Antibody changes against an Sm-like protein

The target is a probable U6 snRNA-associated Sm-like protein from Encephalitozoon cuniculi. Its site spans an N-terminal helix, neighbouring strands and a leucine-rich C-terminal tail.

Target sequence: MLDPFCFLKMYLKERVEVKTKSGEAYTGTLEGFDEHINLMLTCSSVEGSEDKVLFLRGENILFVGPRLLL

Starting antibody Fv: VH: EVQLVESGGGLVKPGGSLRLSCAASGFTFSLFDMHWVRQTPEKRLEWVATISSDGSRTYFPDSVKGRFTISRDNAKNSLYLQMNSLRAEDTAVYYCARLMFFVIPLHDEDEDVWGQGTTVTVSS VL: DIVMTQTPLSLSVTPGQPASISCKSSQRLLYSKRVDLLNWYLQKPGQSPQLLIYYAKFRASGVPDRFSGSGSGTDFTLKISRVEAEDVGVYYCMQNLEGPMTFGGGTKVEIK

Modelled complex:
């Protein structure tokens, strides 16, 4: 099985969807991660406004994947 | 053990309706998007419907859009497919599935799960 | 819709010999410059489909290393280095890049 860090590197600067163990879902651009799978995402809430930065703790993350348009 | 068990299949005439159910167990159902996939008598697999984990978004291919609805009851760990205006080409085995479209398996049980299927036959 | 074309329709393989299955998509399946959103499934006789390979080349949990996936873009291959009796069934490729999700027509693998 591929190392999680290898997968995270493949998604750097790509839009991802993150699902937490509490059921929350976040969509944003994966800006960075660390050795504990803590993630940094950016997203815009309003056109023309400053991007919001989200830090998501690895212990709370259920999964991370591509944002797919069905 | 993770399980999906479908029910509600049967024989129905063209133009008729049928409601399928899927009972989920062994995982936190409310955290996952859920899907229906059907297998025709020719053994082709076709995606039929998707519902988001909280039930707020649904998706269908053009072949069933407007005729099928998908719903879920997270309190009952249940998924439903309402099929209306059935046609002969809807004849298939219908699978309930948890399909995982992500690359970071943070848990050992991060794999696709399919039910055993329930058979729908649309025939005069 | 993205059309997925599998060849051959069936294979009859001597035990211990290799098998190779082709899947071609009508559009490129790259999500990021590195990731192809192409899965392989195996449906054993009397069973529902089960995930075998994800992202074109990564084995799902519990899948033996005699299975390998390769390819990129529009051309993908599943190889079985030494076919065993338990590998009998129908193999399907599937794309999940854009809706509707679509499957290949299937390749039946038998032991002769």
């Amino acid at each position: 099985m591929l190392d999680p860090f290898c997968f995270l590197k493949m998604y750097l600067k790509e839009r991802v969807e993150v699902k937490t163990k509490s059921g929350e879902a976040y969509t944003g651009t994966l800006e960075g991660f660390d050795e504990h799978i803590n993630l940094m995402l950016t997203c815009s809430s309003v056109e023309g406004s400053e991007d919001k930065v989200l830090f998501l703790r690895g212990e709370n993350i259920l999964f991370v994947g591509p944002r797919l348009l069905l | 053990e993770v399980q999906l068990v479908e029910s509600g299949g049967g024989l129905v005439k063209p133009g008729g309706s049928l409601r399928l159910s899927c009972a989920a167990s062994g995982f936190t159902f409310s955290l996952f998007d859920m899907h229906w996939v059907r297998q025709t008598p020719e053994k082709r697999l076709e995606w039929v419907a998707t519902i988001s984990s909280d039930g707020s978004r649904t998706y269908f291919p053009d072949s069933v859009k407007g005729r099928f609805t998908i719903s879920r009851d997270n309190a009952k760990n249940s998924l439903y497919l309402q099929m209306n205006s059935l046609r002969a080409e809807d004849t298939a085995v219908y699978y309930c599935a948890r399909l995982m479209f992500f690359v970071i398996p943070l848990h050992d049980e991060d794999e696709d799960v399919w039910g055993q299927g329930t058979t729908v036959t649309v025939s005069s | 819709d993205i059309v997925m074309t599998q060849t051959p329709l069936s294979l009859s393989v001597t035990p211990g010999q290799p098998a190779s299955i082709s899947c071609k998509s009508s559009q490129r399946l790259l999500y990021s410059k590195r990731v192809d959103l192409l899965n392989w499934y195996l449906q054993k006789p009397g069973q529902s489909p089960q995930l075998l390979i994800y992202y074109a080349k990564f084995r799902a949990s519990g899948v033996p290393d005699r299975f390998s996936g390769s390819g990129s873009g529009t051309d993908f291959t599943l190889k079985i280095s030494r076919v065993e009796a338990e590998d009998v069934g129908v193999y399907y490729c599937m794309q999940n890049l854009e809706g509707p999700m679509t499957f290949g027509g299937g390749t039946k693998v038998e032991i002769k």

Antibody residues are marked HC (heavy chain) or LC (light chain), unmarked residues are the target's, and numbering is sequential along each chain. All structures and binding effects are a prediction model's estimates, not measurements. The baseline is the best design so far.

Q: In LC CDR1, Y31 touches target P66 and hydrogen-bonds to the R15 backbone, while LC R34 touches M10. Is LC Y to E at position 31, with R to K at position 34, positive, negative or null for affinity?

A: Positive, the prediction says, and both are kept. LC E31 retains only P66, but LC K34 adds Y11 contact, a hydrogen bond to the M10 backbone and a salt bridge with E14, which may anchor the loop.

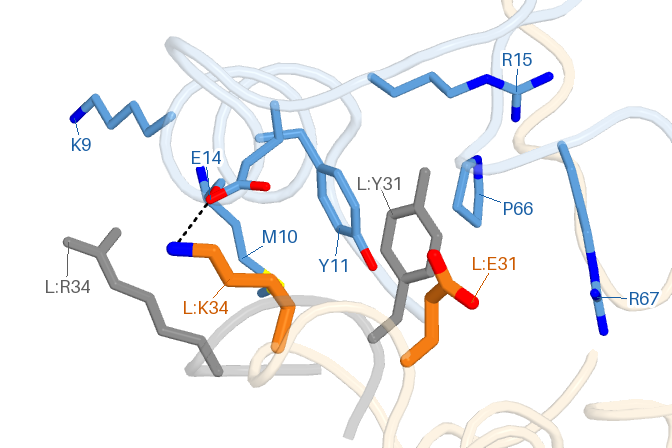
LC Y to E at position 31 and R to K at position 34 near M10, E14 and P66, with old side chains gray, new ones orange and target residues blue. These views use one predicted model apiece and draw its polar contacts as dashes; the discussion ignores those that don't recur across predictions.

Q: LC V35 touches M10, and LC F58 in CDR2 touches L2. How does a variant with LC V to L at position 35 and F to Y at position 58 bind compared with the baseline?

A: Slightly more tightly, as modelled, and both stay. LC Y58 keeps L2, while LC L35 reaches L2, F7, M10 and Y11. Covering this hydrophobic patch may outweigh losing the E14 salt bridge.

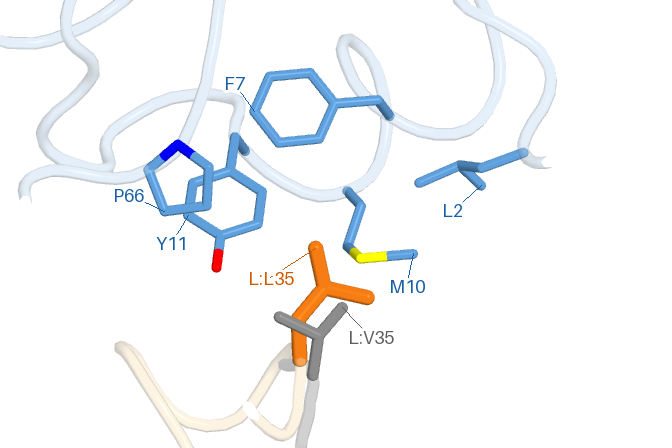
LC V to L at position 35, with L2, F7, M10 and Y11.

Q: HC S52 in CDR2 lacks a stable contact, and LC E98 in CDR3 grazes L69. Up, down or flat: binding after HC S to R at position 52 and LC E to R at position 98?

A: Predicted flat, so neither is kept. HC R52 forms a salt bridge with E17, perhaps offset by like charges meeting: HC D33 nears E17, and HC R57 nears R67.

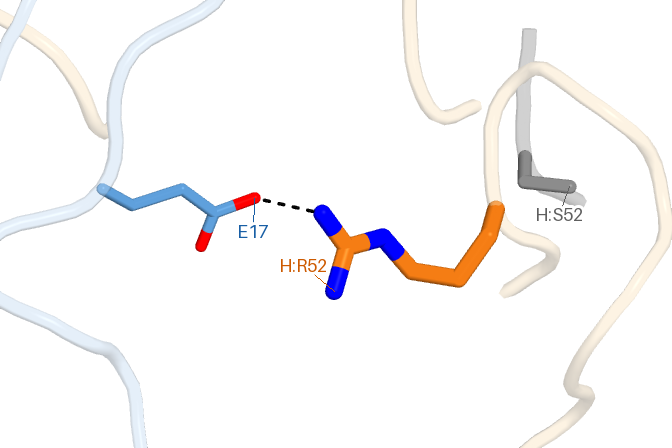
HC S to R at position 52, with E17.

Q: LC L35 covers the helical patch, and LC E98 grazes L69. How would you rate LC L to Y at position 35 plus E to Y at position 98 for affinity?

A: Negative in the prediction, and both are dropped. LC Y35 touches the same residues as leucine and LC Y98 only brushes R67, so the contacts do not explain the loss.

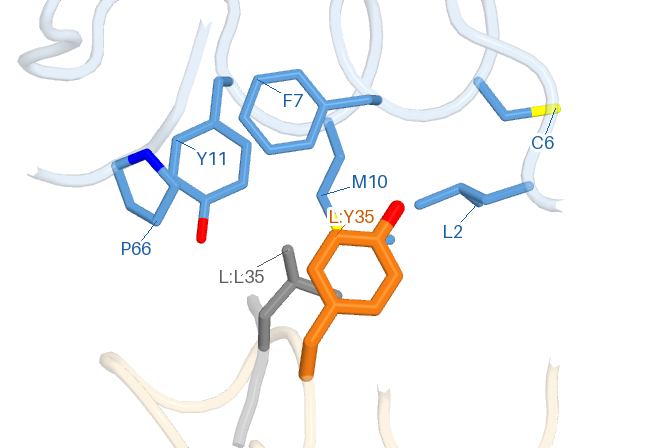
LC L to Y at position 35, with L2, F7, M10 and Y11.

Q: HC H107 in CDR3 lies against K21 and L62 and hydrogen-bonds to the I61 backbone. How does binding compare after HC H to W at position 107?

A: It is computed to be about the same, so histidine stays. Tryptophan barely reaches L62, though new contacts from HC F102 and HC I104 may compensate.

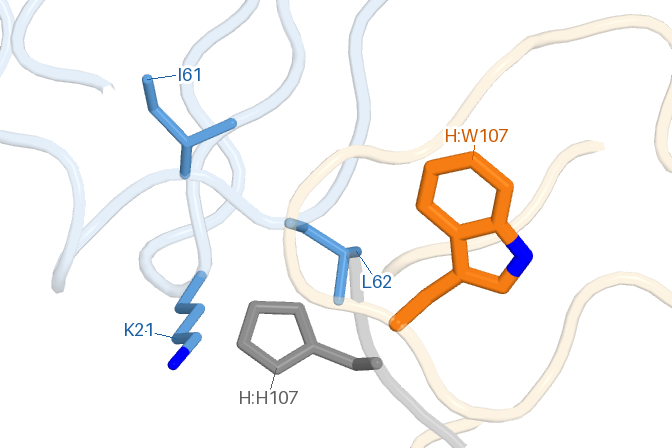
HC H to W at position 107, with K21, I61 and L62.

Q: In CDR3, LC N96 skims L68 and L70, and LC M101 rests on L70. Up, down or flat: binding after LC N to H at position 96 and M to L at position 101?

A: Slightly up, by prediction, and both carry forward. LC H96 grazes R67, LC L101 meets L69, HC T50 meets L70, and the E14 salt bridge returns. A snugger fit around the nonpolar tail may contribute.

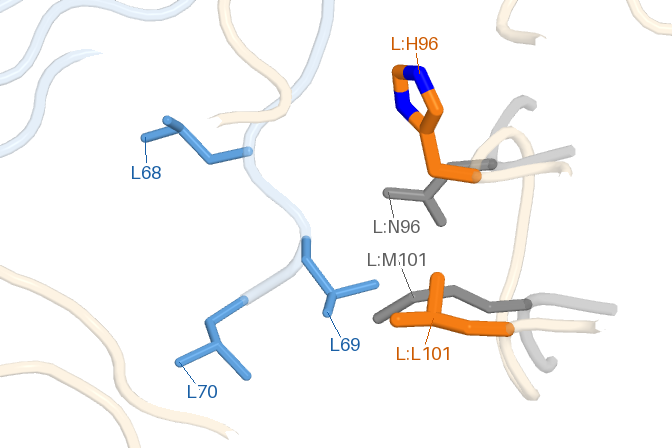
LC N to H at position 96 and M to L at position 101, with L68, L69 and L70.

Q: LC E98 now grazes R67. Is LC E to R at position 98, alone, positive, negative or null?

A: Positive for predicted affinity, and it is kept. Arginine only brushes L69, so the benefit may be indirect: HC F101 gains L68, HC F102 gains E17, and LC L37 gains P66. Earlier, its partner change or the different baseline may have masked this.

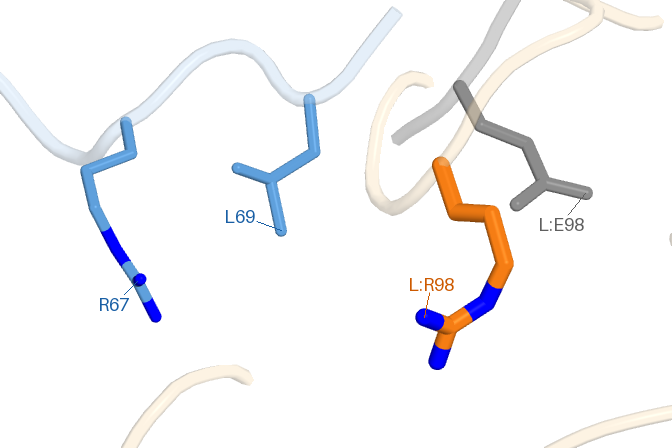
LC E to R at position 98, with R67 and L69.

Q: HC V103 in CDR3 touches L2 and F7 and pairs backbones with V64. LC K34 bonds to M10 and E14. How does the variant with HC V to L at position 103 and LC K to L at position 34 bind?

A: More weakly than the baseline, as modelled, and it is discarded. HC L103 adds P4, but LC L34 loses the hydrogen bond and salt bridge. That polar loss is a plausible cause, though neither change is isolated.

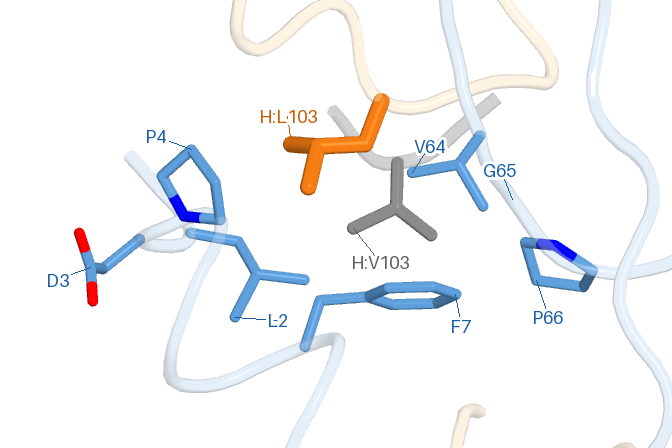
HC V to L at position 103, with L2, P4, F7 and V64.

Q: HC H107 still contacts K21, I61 and L62. Up, down or flat: binding after HC H to N at position 107?

A: Flat in the prediction, so the baseline stands. Asparagine makes no lasting contact, suggesting that histidine's interactions are dispensable or that its neighbours compensate.

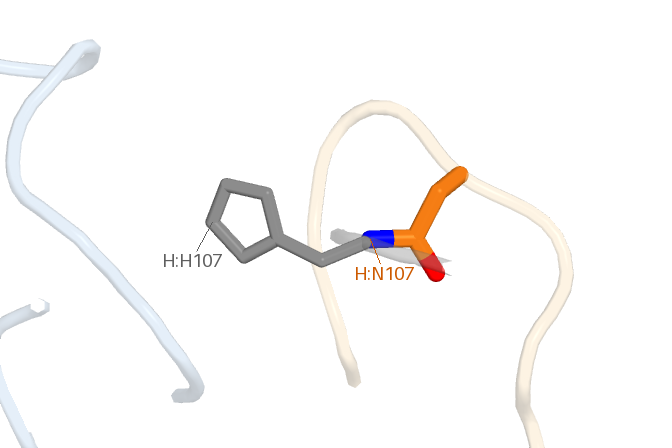
HC H to N at position 107, with the old binder overlaid on the new pose and no target residue near enough to draw.

Q: HC Y59 in CDR2 rests on L70, and HC H107 contacts K21, I61 and L62. How would you rate HC Y to M at position 59 plus H to M at position 107?

A: Negative for computed affinity, and neither stays. HC M59 touches L69 and L70, while HC M107 keeps only K21. Since position 107 tolerates other changes, losing the aromatic ring against the tail is the likelier cause.

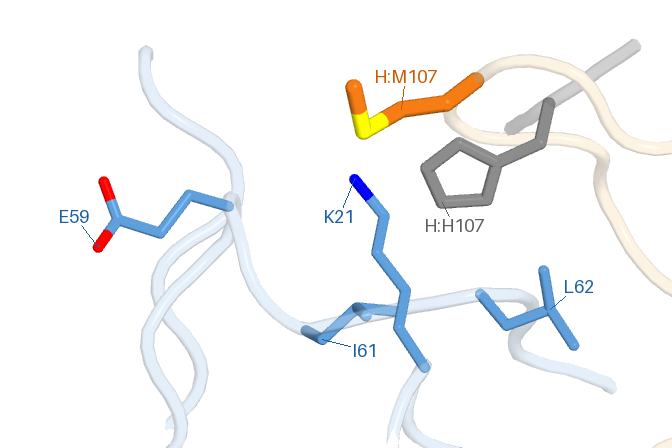
HC H to M at position 107, with K21, I61 and L62.

Q: HC F102 touches E17, F63, V64 and G65, while HC I104 skims P4 and F63. How does binding compare after HC F to I at position 102 and I to S at position 104?

A: It is expected to roughly match the baseline, which stands. HC I102 loses E17, and HC S104 hydrogen-bonds to the L62 backbone, possibly an even trade.

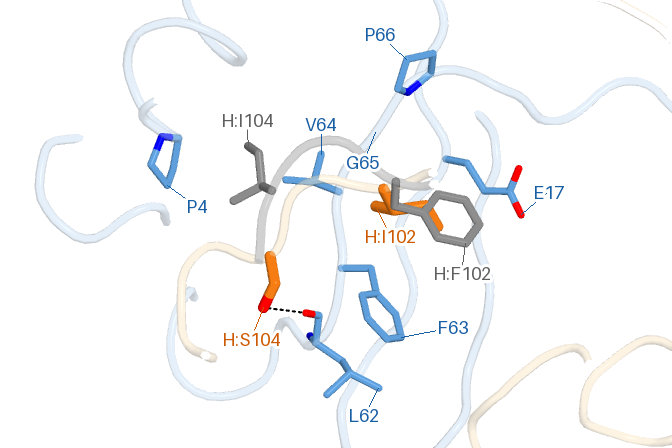
HC F to I at position 102 and I to S at position 104, with E17, L62, F63 and V64.

Q: HC L106 in CDR3 barely reaches P4. Up, down or flat: binding after HC L to D at position 106?

A: Slightly up, as computed, and it is kept. Aspartate only grazes K21, while LC S32 gains Y11. An acid near lysine may suit this spot better than an underused leucine.

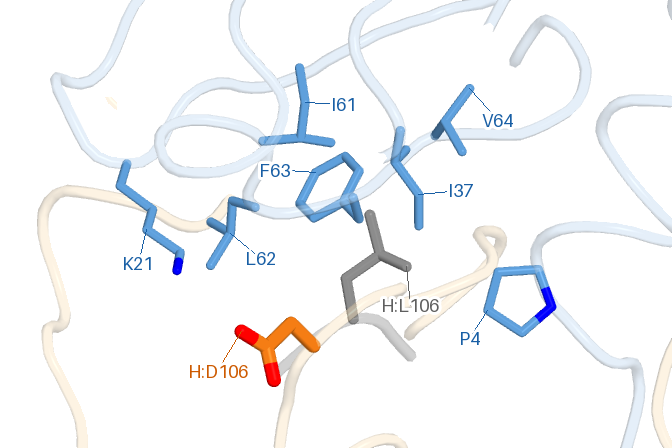
HC L to D at position 106, with P4 and K21.

Q: HC V103 touches L2, P4 and F7. LC E31 now hydrogen-bonds to Y11 and forms a salt bridge with R67. Is HC V to F at position 103, with LC E to Y at position 31, positive, negative or null?

A: Negative for predicted affinity, so both are dropped. HC F103 keeps the V64 backbone bond but loses L2, and LC Y31 trades the salt bridge for bonds to the R15 and R67 backbones. Either added bulk or lost charge could be responsible.

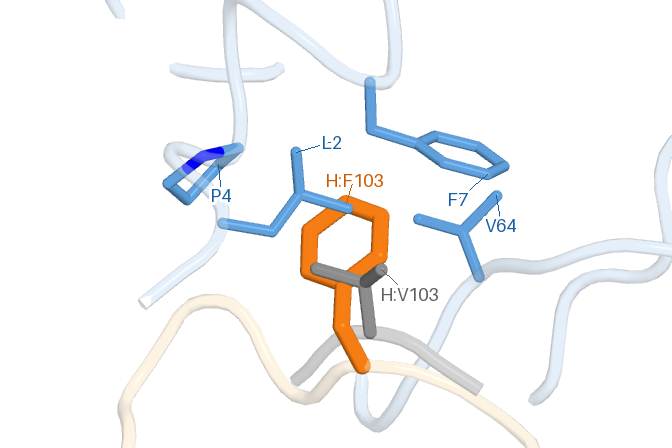
HC V to F at position 103, with L2, P4, F7 and V64.

Q: HC V103 sits against L2, P4 and F7, and LC K34 against M10 and Y11. How does the variant with HC V to W at position 103 and LC K to Y at position 34 bind?

A: More weakly than the baseline, by prediction, and it is set aside. HC W103 bonds to the L2 backbone but leaves F7, and LC Y34 loses Y11. The large rings may fit the helix poorly.

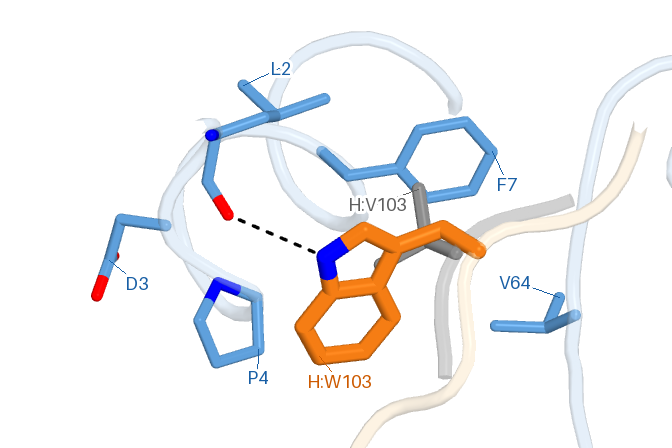
HC V to W at position 103, with L2, P4, F7 and V64.

The best design carries HC D106 and LC E31, K34, L35, Y58, H96, R98 and L101. It is predicted to bind far better than the start, with a confidently modelled interface.

Final sequence: VH: EVQLVESGGGLVKPGGSLRLSCAASGFTFSLFDMHWVRQTPEKRLEWVATISSDGSRTYFPDSVKGRFTISRDNAKNSLYLQMNSLRAEDTAVYYCARLMFFVIPDHDEDEDVWGQGTTVTVSS VL: DIVMTQTPLSLSVTPGQPASISCKSSQRLLESKKLDLLNWYLQKPGQSPQLLIYYAKYRASGVPDRFSGSGSGTDFTLKISRVEAEDVGVYYCMQHLRGPLTFGGGTKVEIK

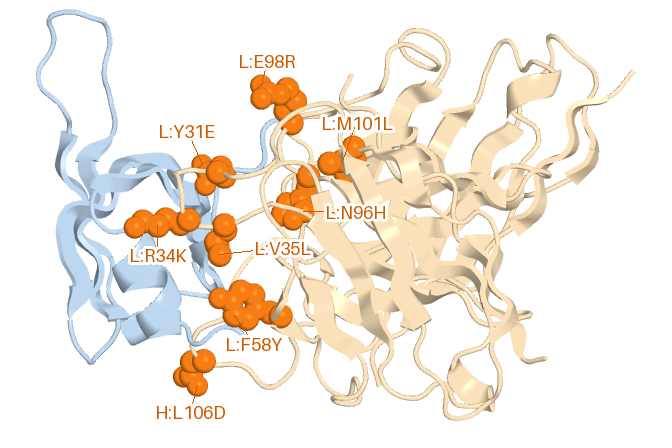
The final complex, with the target pale blue, the binder pale orange and changed side chains as orange spheres.

The predictions favor hydrophobic coverage with a polar rim. HC V103 and LC L35 supply aliphatic side chains around L2 and F7, HC F32, M100 and F102 cover target F63, and HC Y59, HC F101 and LC L101 hold the tail. Backbone hydrogen bonds secure V64 and L69. At the rim, they favor glutamate at LC 31, lysine at LC 34, arginine at LC 98 and, slightly, aspartate at HC 106, while HC 107 appears tolerant. They disfavor variants that enlarge HC V103, replace LC E31, LC K34 or HC Y59, or put tyrosine at LC 35, although each of these warnings rests on paired changes.